The target is a winged helix-turn-helix domain-containing protein from Pseudomonas.

Target sequence: MSIPDFQSVMRPVLEAVRDGVAIPLGALRECIADVFQLTEDERKERLPSGHQTVINNRVGWSRTYLNKAGLLTIPNKGMVQITDRGRHALASGLARICCGLAQAVSRIC

Starting nanobody, numbered sequentially along the chain: QVQLQESGGGLVQAGGSLRLSCAASGSISIIEGMGWYRQAPGKQREFVAISLGEVAMYAGSVKGRFTISRDNAKNTVYLQMNSLEPEDTAVYYCNVDDDDGEYWGQGTQVTVSA

Folding the sequences together gives this model.
């Protein structure tokens, strides 16, 4: 399986934190890599800059996007936690998190 | 450890334009997003725009009038504000996100006179 883009990662990110427990970004990154069943080579693949792996970068972007859309919060440095709006977006049953982001941007799906 | 320097604010008449800049420096990890929020007197700080990789997102109230752009080599984000209205009067804050969380500038005043 190829490494997912950050849009494909958004709903799995919300599902990973749906119980409301705040978790470290590193734990989220491992969880998402497991969800997409990435191979060892895919998990190690780096951005052209070499600064970060591709998967860690895309999870980070998804966390930032969802935070700015009000679906996640950063309660402490390096932590992520779902908001009530994030739980509502999950309960809507949408395959992608597009409708919950409309207030911030054009639909990205 | 990240320092943000904002510039470009000021007084402008309705219908006018301004361009805001924000340069990030210091011990920067990987920057995920750079953007702008604003706070009018007596109101909550509100989202304006963010550049997140190659994606730009805008608040509905500014879409079509404001354009965000980013120079990754300089770690600088810009906000081109056109067709300004008195309702755009606010302190504009630069916001930068990295792996640790987010950072805020001190703000730059934008005042739009009728």
């Amino acid at each position: 399986m190829s490494i997912p883009d950050f849009q494909s990662v958004m709903r799995p990110v919300l599902e990973a934190v749906r119980d409301g427990v705040a978790i470290p970004l590193g734990a989220l990154r491992e969880c998402i890599a497991d969800v997409f069943q990435l191979t060892e080579d895919e998990r190690k693949e780096r951005l052209p800059s070499g600064h970060q792996t591709v998967i860690n970068n895309r999870v980070g972007w998804s966390r930032t996007y969802l935070n700015k859309a009000g679906l996640l919060t950063i309660p402490n440095k390096g932590m992520v936690q779902i908001t009530d709006r994030g739980r509502h977006a999950l309960a809507s049953g949408l395959a992608r998190i597009c409708c919950g982001l409309a207030q911030a941007v054009s639909r990205i799906c | 450890q990240v320092q943000l320097q904002e510039s470009g604010g000021g007084l402008v008449q309705a219908g006018g334009s301004l361009r805001l800049s924000c340069a990030a420096s210091g011990s920067i990890s990987i920057i995920e997003g750079m953007g702008w929020y604003r706070q009018a007197p007596g109101k909550q700080r509100e989202f304006v725009a963010i550049s997140l990789g190659e994606v730009a997102m805008y608040a509905g109230s500014v879409k079509g009038r404001f354009t965000i752009s980013r120079d990754n080599a300089k770690n600088t984000v810009y906000l081109q504000m056109n067709s300004l209205e008195p309702e755009d009067t606010a302190v504009y804050y630069c916001n930068v996100d990295d792996d640790d969380g987010e950072y805020w500038g001190q703000g730059t005043q934008v005042t739009v006179s009728a």

Every structure and outcome here comes from computation, and no affinity has been measured.

The first mutant is p.Leu52Phe, in the nanobody's CDR2. The starting design, our baseline, has no reliable placement on the target, so Leu52 has no known partners. The mutation is disfavored by the calculation. The aromatic version cannot be placed either, leaving no contacts to explain the result.

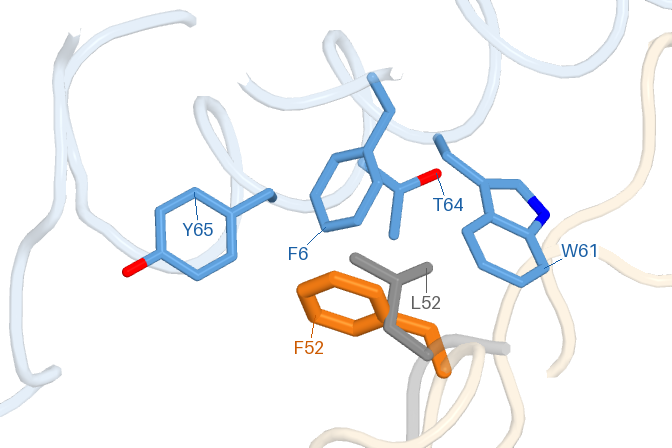
p.Leu52Phe, with the old side chain in gray, the new one in orange, and target residues Phe6, Trp61, Thr64 and Tyr65 in blue. Throughout, dashed lines are the polar contacts of just the one model drawn; some don't hold up in repeat predictions, and the text doesn't count them.

Next, p.Leu52Tyr/p.Val55His puts polar rings at two CDR2 positions with no established contacts. The calculation disfavors the pair. Docking remains uncertain, and neither mutation can be singled out.

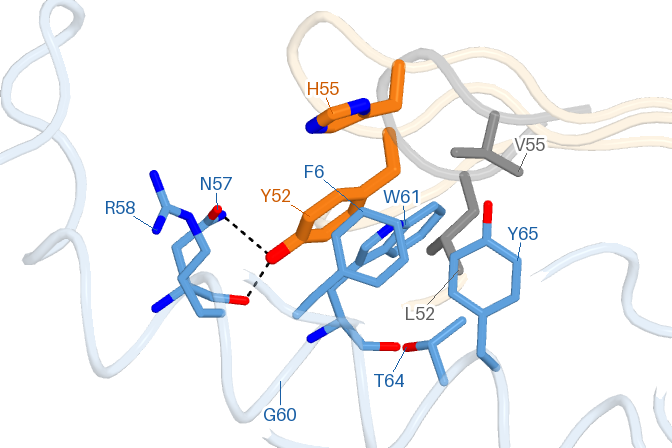
p.Leu52Tyr/p.Val55His, with target Trp61, Thr64 and Tyr65.

With p.Gly53His/p.Asp99Asn, CDR2 gains a side chain and CDR3 loses a charge, again without known partners. This mutant is disfavored, and its unresolved position offers no explanation.

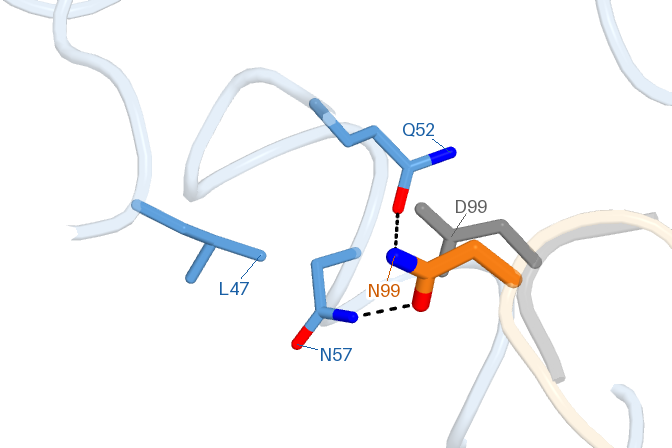
p.Asp99Asn, with the old binder overlaid on the new pose beside target Leu47, Gln52 and Asn57.

The mutation p.Asp97Ser trades another unplaced CDR3 acid for a small hydroxyl side chain. It is disfavored by the calculation, and the complex is still too uncertain to say why.

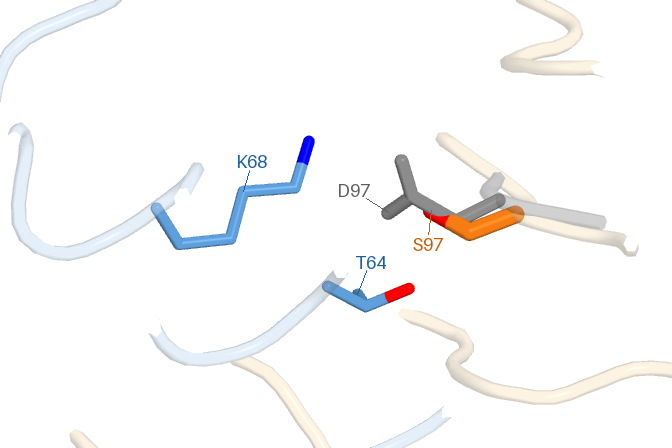
p.Asp97Ser, with target Thr64 and Lys68.

In p.Ile30Leu/p.Asp97Ile, the same acid turns hydrophobic and a CDR1 side chain shifts its branch point. Neither has assigned contacts. The calculation disfavors the combination, which yields no dependable interface, so the starting design remains the baseline.

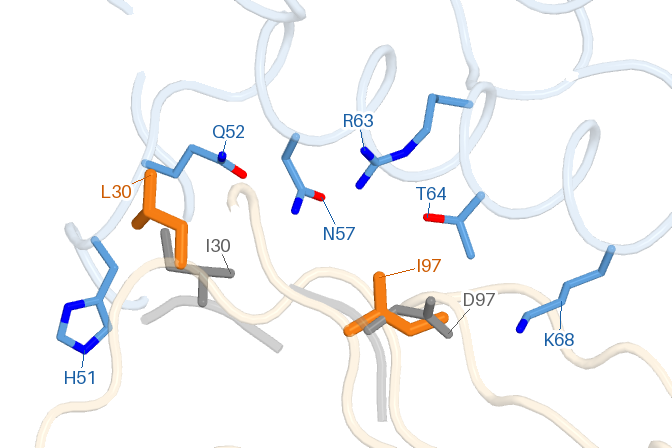
p.Ile30Leu/p.Asp97Ile, with target Gln52, Arg63, Thr64 and Lys68.

The mutant p.Met57His/p.Asp100Leu changes two more residues without known partners, in CDR2 and CDR3. It is favored by the calculation and becomes the baseline. There is now a credible complex: His57 rests against target Leu101, while Leu100 lies against target Lys77 and Gly78 and forms a backbone-to-backbone hydrogen bond with the glycine. Leucine may suit the hydrocarbon stretch of that lysine, though either mutation could be responsible.

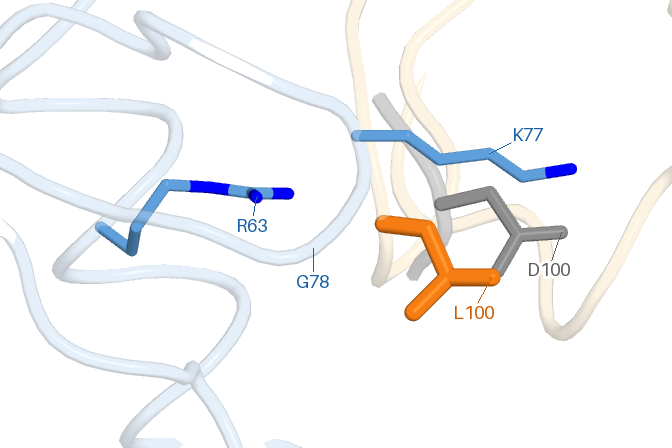
p.Asp100Leu, with target Arg63, Lys77 and Gly78.

Then comes p.Asn95Tyr/p.Leu100Gln. Asn95 hydrogen-bonds to target Lys68, and Leu100 holds the loop contacts just described. The calculation strongly disfavors this mutant, which can no longer be placed reliably. Tyrosine may be too large for the asparagine's role, or glutamine too polar for the leucine's.

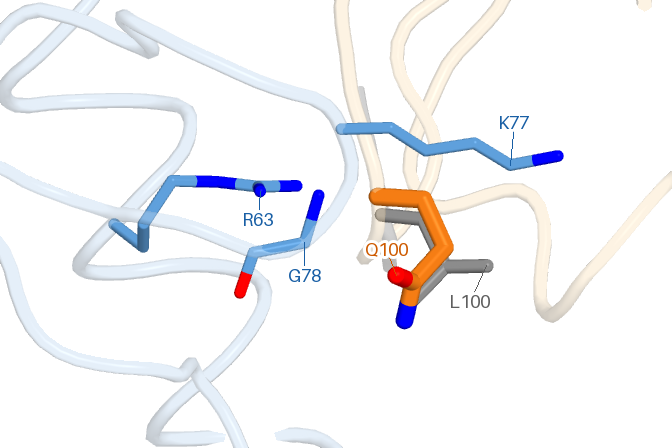
p.Leu100Gln, overlaid on the earlier pose beside target Arg63, Lys77 and Gly78.

Two acids become amides in p.Glu32Asn/p.Asp99Asn. Glu32, in CDR1, forms salt bridges with target Arg29 and Arg63, touches Gly60 and hydrogen-bonds to Thr64. Asp99 also pairs with target Arg29, and its backbone bonds to Arg63. The pair is favored and carried forward. Asn32 keeps the Thr64 bond and leans on target Trp61, while Asn99 keeps its backbone bond. The lost salt bridges make this surprising. Perhaps two acids crowded around one arginine cost more in repulsion and shed water than they return.

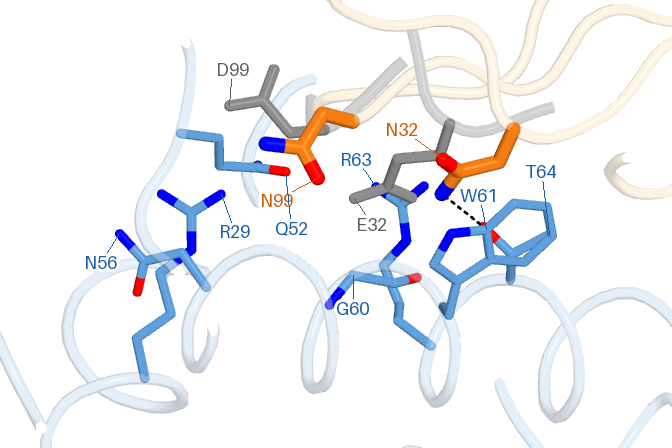
p.Glu32Asn/p.Asp99Asn, with target Arg29, Trp61, Arg63 and Thr64.

The mutation p.Ile30Ser shrinks a side chain that sits against target Gln52. The calculation is indifferent, and the baseline stays. Ser30 hydrogen-bonds to that glutamine, and the binder's Asn99 gains a bond to target Arg29. Polar contacts may simply be replacing a nonpolar one of similar worth.

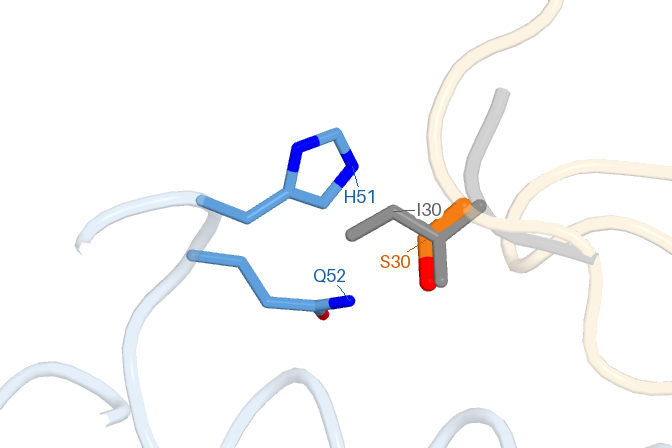
p.Ile30Ser, with target His51 and Gln52.

In p.Ile30Leu/p.Asn32Ile, Ile30 starts against target Gln52, and Asn32 against Trp61 with its bond to Thr64. The result is about level, so neither mutation is kept. Leu30 reaches target His51 as well as Gln52, and Ile32 covers Gly60, Trp61 and Thr64. The extra packing may offset the lost hydrogen bond.

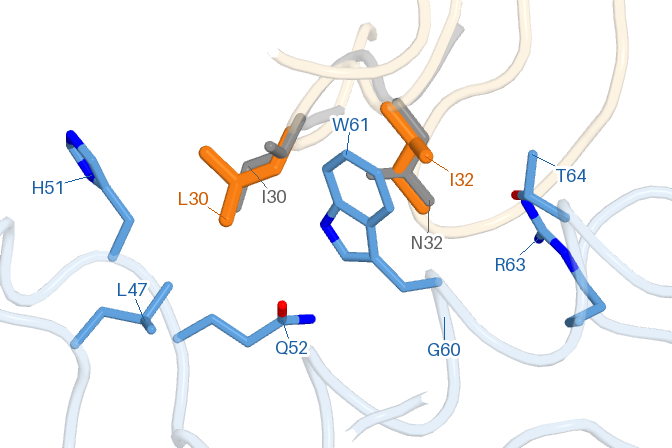
p.Ile30Leu/p.Asn32Ile, with target His51, Gln52, Trp61 and Thr64.

The mutant p.Ser29Thr/p.Gly33Ala adds a methyl group to each of two CDR1 residues that make no consistent target contact. Favored by the calculation, it becomes the baseline. Thr29 only grazes target His51, and Ala33 only grazes Thr64. More happens elsewhere: Asn32 gains a hydrogen bond to target Trp61, Asn99 bonds to the backbone of target Asn57 and settles against Gly60, and Leu100 loses its hold on Lys77 and Gly78. The effect may be indirect, with a stiffer CDR1 reseating nearby residues.

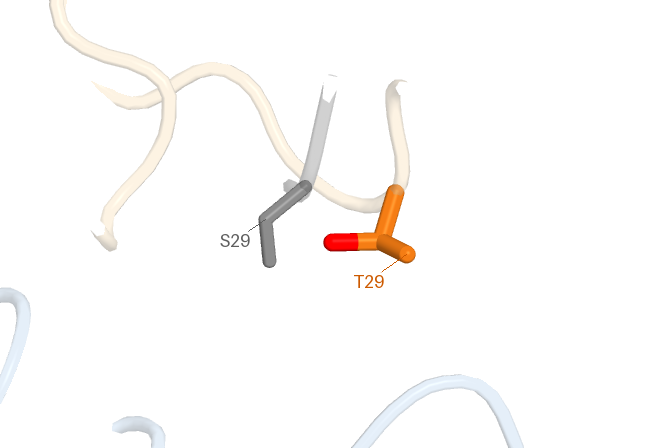
p.Ser29Thr, with the old binder overlaid on the new pose and no target residue close enough to draw.

Next is p.Leu100Ile, at a residue that now merely brushes target Leu25, Arg29, Gln52, Arg63 and Gly78. The calculation favors it, and it is retained. Ile100 packs against Leu25, on a target helix, and the binder's Asn99 picks up a hydrogen bond to Arg29. The two side chains are isomers, so the gain probably comes from shape, with branching nearer the backbone presenting a better surface to the target's leucine.

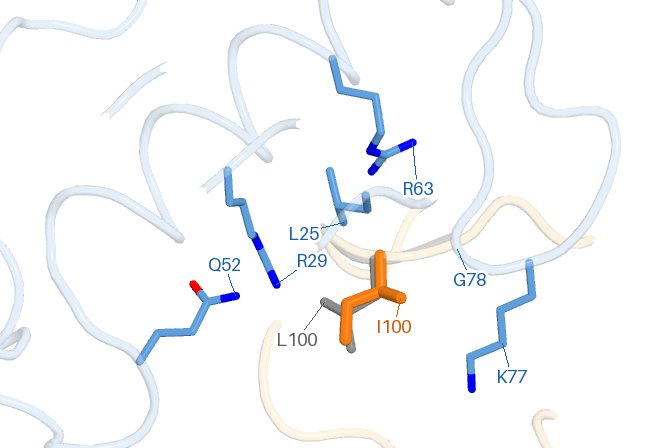
p.Leu100Ile, with target Leu25, Arg29, Arg63 and Gly78.

In p.Ile30Thr/p.Gly101Asp, Ile30 lies against target Gln52, while the binder's Gly101 has only a glancing contact with Arg63. This pair is favored and joins the baseline. Asp101 rests against target Lys77 and hydrogen-bonds to the backbone of Gly78, whereas Thr30 just skims Gln52 and Asn57. Framework residue Phe47 also meets target Gln103, and Asn32 loses its bond to Trp61. Renewed contact with the target loop is a plausible cause, though neither mutation is tested alone.

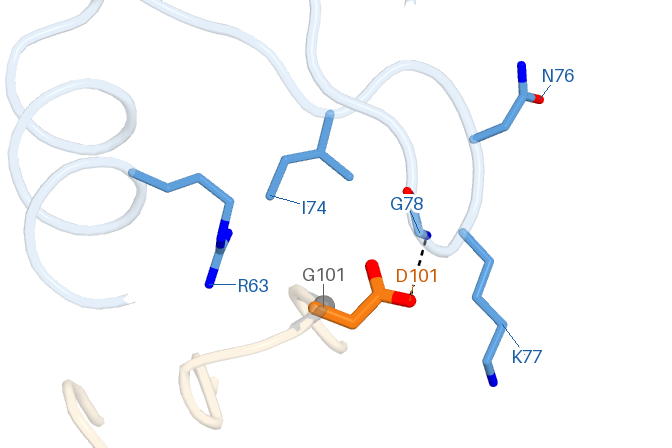
p.Gly101Asp, with target Arg63, Ile74, Lys77 and Gly78.

The mutant p.Asn32Glu/p.Asn99Asp restores the original acids. Asn32 currently touches target Trp61 and bonds to Thr64. Asn99 lies against target Gly60, bonds to Gln52 and the Asn57 backbone, and uses its own backbone to bond to Arg63. The reversal is strongly disfavored, and the docking becomes unreliable. An amide can donate hydrogen bonds where a carboxylate cannot, which may matter here. Both comparisons support the neutral pair without separating its members.

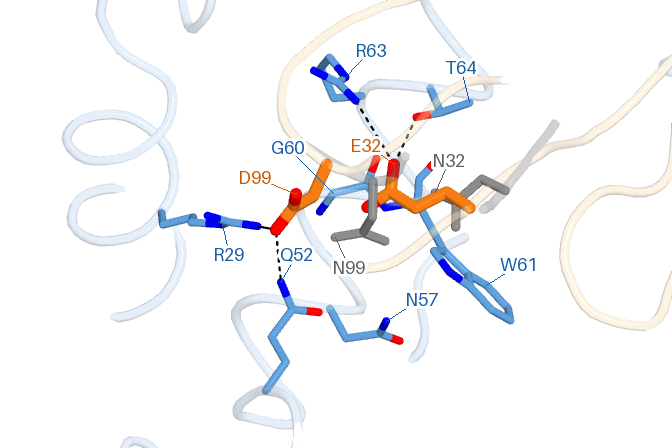
p.Asn32Glu/p.Asn99Asp, with target Arg29, Asn57, Trp61 and Thr64.

With p.Ile50Phe/p.Asp97Leu, the mutations reach CDR2's Ile50, which sits against target Lys68, and Asp97, which forms a salt bridge with Arg63 and both touches and bonds to Thr64. The calculation disfavors this by a wide margin. Phe50 still meets Lys68, and Leu97 touches Thr64 and Lys68, but the nanobody shifts. Phe47 leaves target Gln103, Ile100 leaves Leu25, and Asn99 loses its backbone bond to Arg63. Leucine cannot replace the acid's polar bonds, which may anchor the interface, though the larger ring at 50 could also contribute.

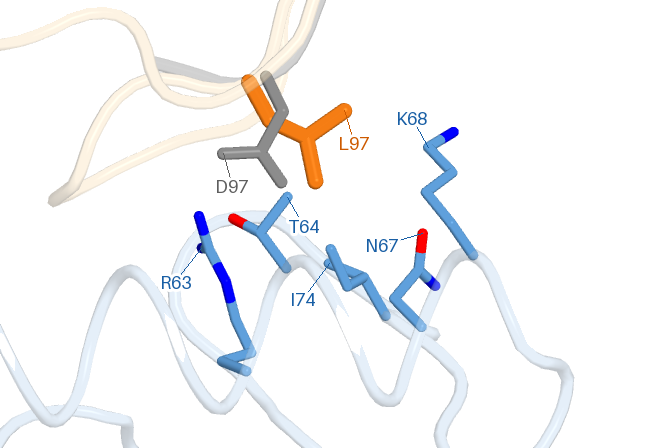
p.Asp97Leu, with target Arg63, Thr64 and Lys68.

The mutant p.Asn99Lys/p.Glu102Ile alters Asn99, with its network of hydrogen bonds, and Glu102, which forms a salt bridge with target Lys68, bonds to Asn67 and lies against Ile74. It is heavily disfavored, and no trustworthy complex remains. Adding a positive charge while removing a negative one probably suits this basic surface poorly.

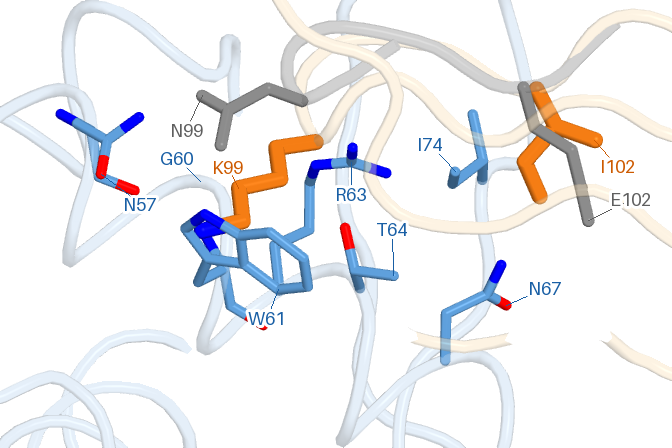
p.Asn99Lys/p.Glu102Ile, overlaid on the earlier pose beside target Asn57, Arg63, Asn67 and Ile74.

In p.Ile50Gln/p.Asp97Tyr, the residues in play are again Ile50, against target Lys68, and Asp97, bonded to Arg63 and Thr64. The calculation strongly disfavors the pair and cannot settle on a placement. Losing the compact acid is a likely cause, although Ile50 changes too.

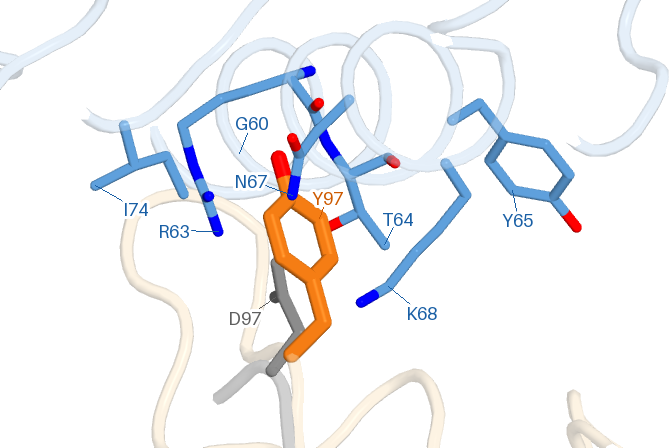
p.Asp97Tyr, overlaid on the earlier pose beside target Arg63, Thr64 and Lys68.

The mutant p.Asn32Phe/p.Leu52Pro replaces Asn32, beside target Trp61 and Thr64, and Leu52, which nestles against target Tyr65 and Leu101. It too is strongly disfavored, with no dependable docking. Phenylalanine may be too bulky where isoleucine was tolerated, or proline may distort CDR2.

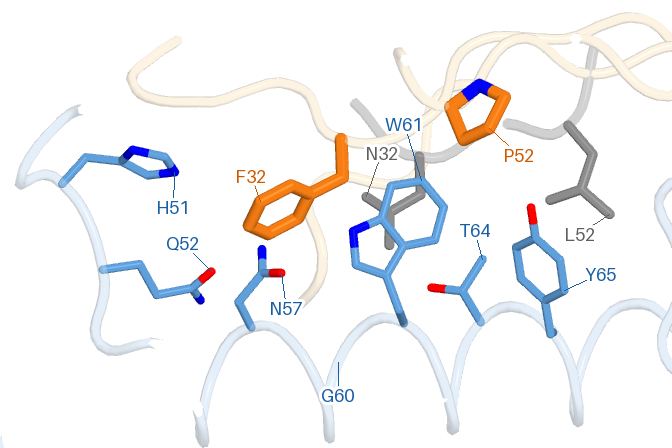
p.Asn32Phe/p.Leu52Pro, with target Trp61, Thr64 and Tyr65.

In p.Leu52Trp/p.Tyr103His, Leu52 starts with those same partners, while the binder's Tyr103 only brushes target Lys77. The mutant is disfavored by the calculation. Trp52 keeps target Tyr65 and Leu101 and adds Trp61 and Thr64, while His103 makes no lasting contact. Asn32 regains its bond to Trp61, and Phe47 and Ile50 meet target Val105, though Phe47 leaves Gln103. The broader contact does not explain the outcome, but it fits the other aromatic mutants at 52, which were also disfavored.

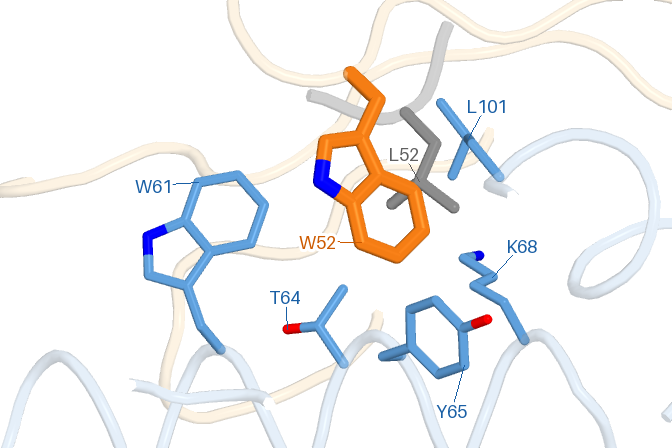
p.Leu52Trp, with target Trp61, Thr64, Tyr65 and Leu101.

The best design is the baseline reached with p.Ile30Thr/p.Gly101Asp. It is strongly favored over the start, has a confidently predicted interface, and carries p.Ser29Thr/p.Ile30Thr/p.Glu32Asn/p.Gly33Ala/p.Met57His/p.Asp99Asn/p.Asp100Ile/p.Gly101Asp.

Final sequence: QVQLQESGGGLVQAGGSLRLSCAASGSITTINAMGWYRQAPGKQREFVAISLGEVAHYAGSVKGRFTISRDNAKNTVYLQMNSLEPEDTAVYYCNVDDNIDEYWGQGTQVTVSA

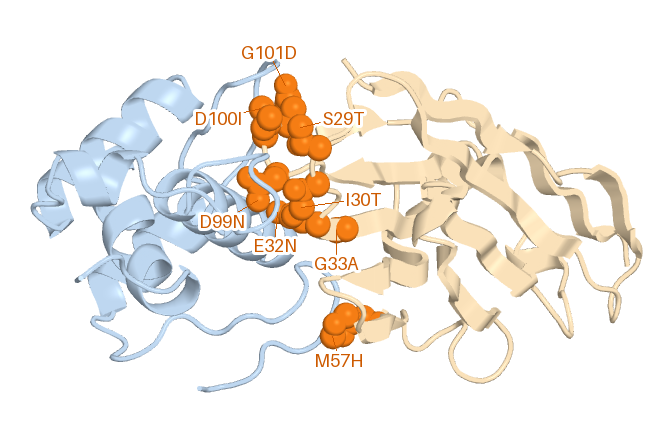
The final complex, with the target in pale blue, the binder in pale orange, and side chains that differ from the start as orange spheres.

Against this target, the predictions favor a CDR3 that places its charges precisely. Asp97 pairs with target Arg63 and Thr64, Glu102 with Asn67 and Lys68, and Asp101 with the Lys77–Gly78 loop, while Asn95 adds a bond to Lys68. At binder positions 32 and 99, neutral amides are preferred as a pair, facing target Trp61 and Thr64 and the region around Gln52, Asn57 and Gly60.

Around these polar contacts, the predictions favor mostly modest side chains for packing: Ile100 against target Leu25, Ile50 against Lys68, Leu52 against Tyr65 and Leu101, and His57 against Leu101, with framework Phe47 meeting Gln103. Binder position 30 tolerates several kinds of residue. Although most mutations were tested in pairs, the calculations argue against replacing Asp97, putting aromatics at 52, restoring acids at both 32 and 99, or making CDR3 more positive at 99 and 102.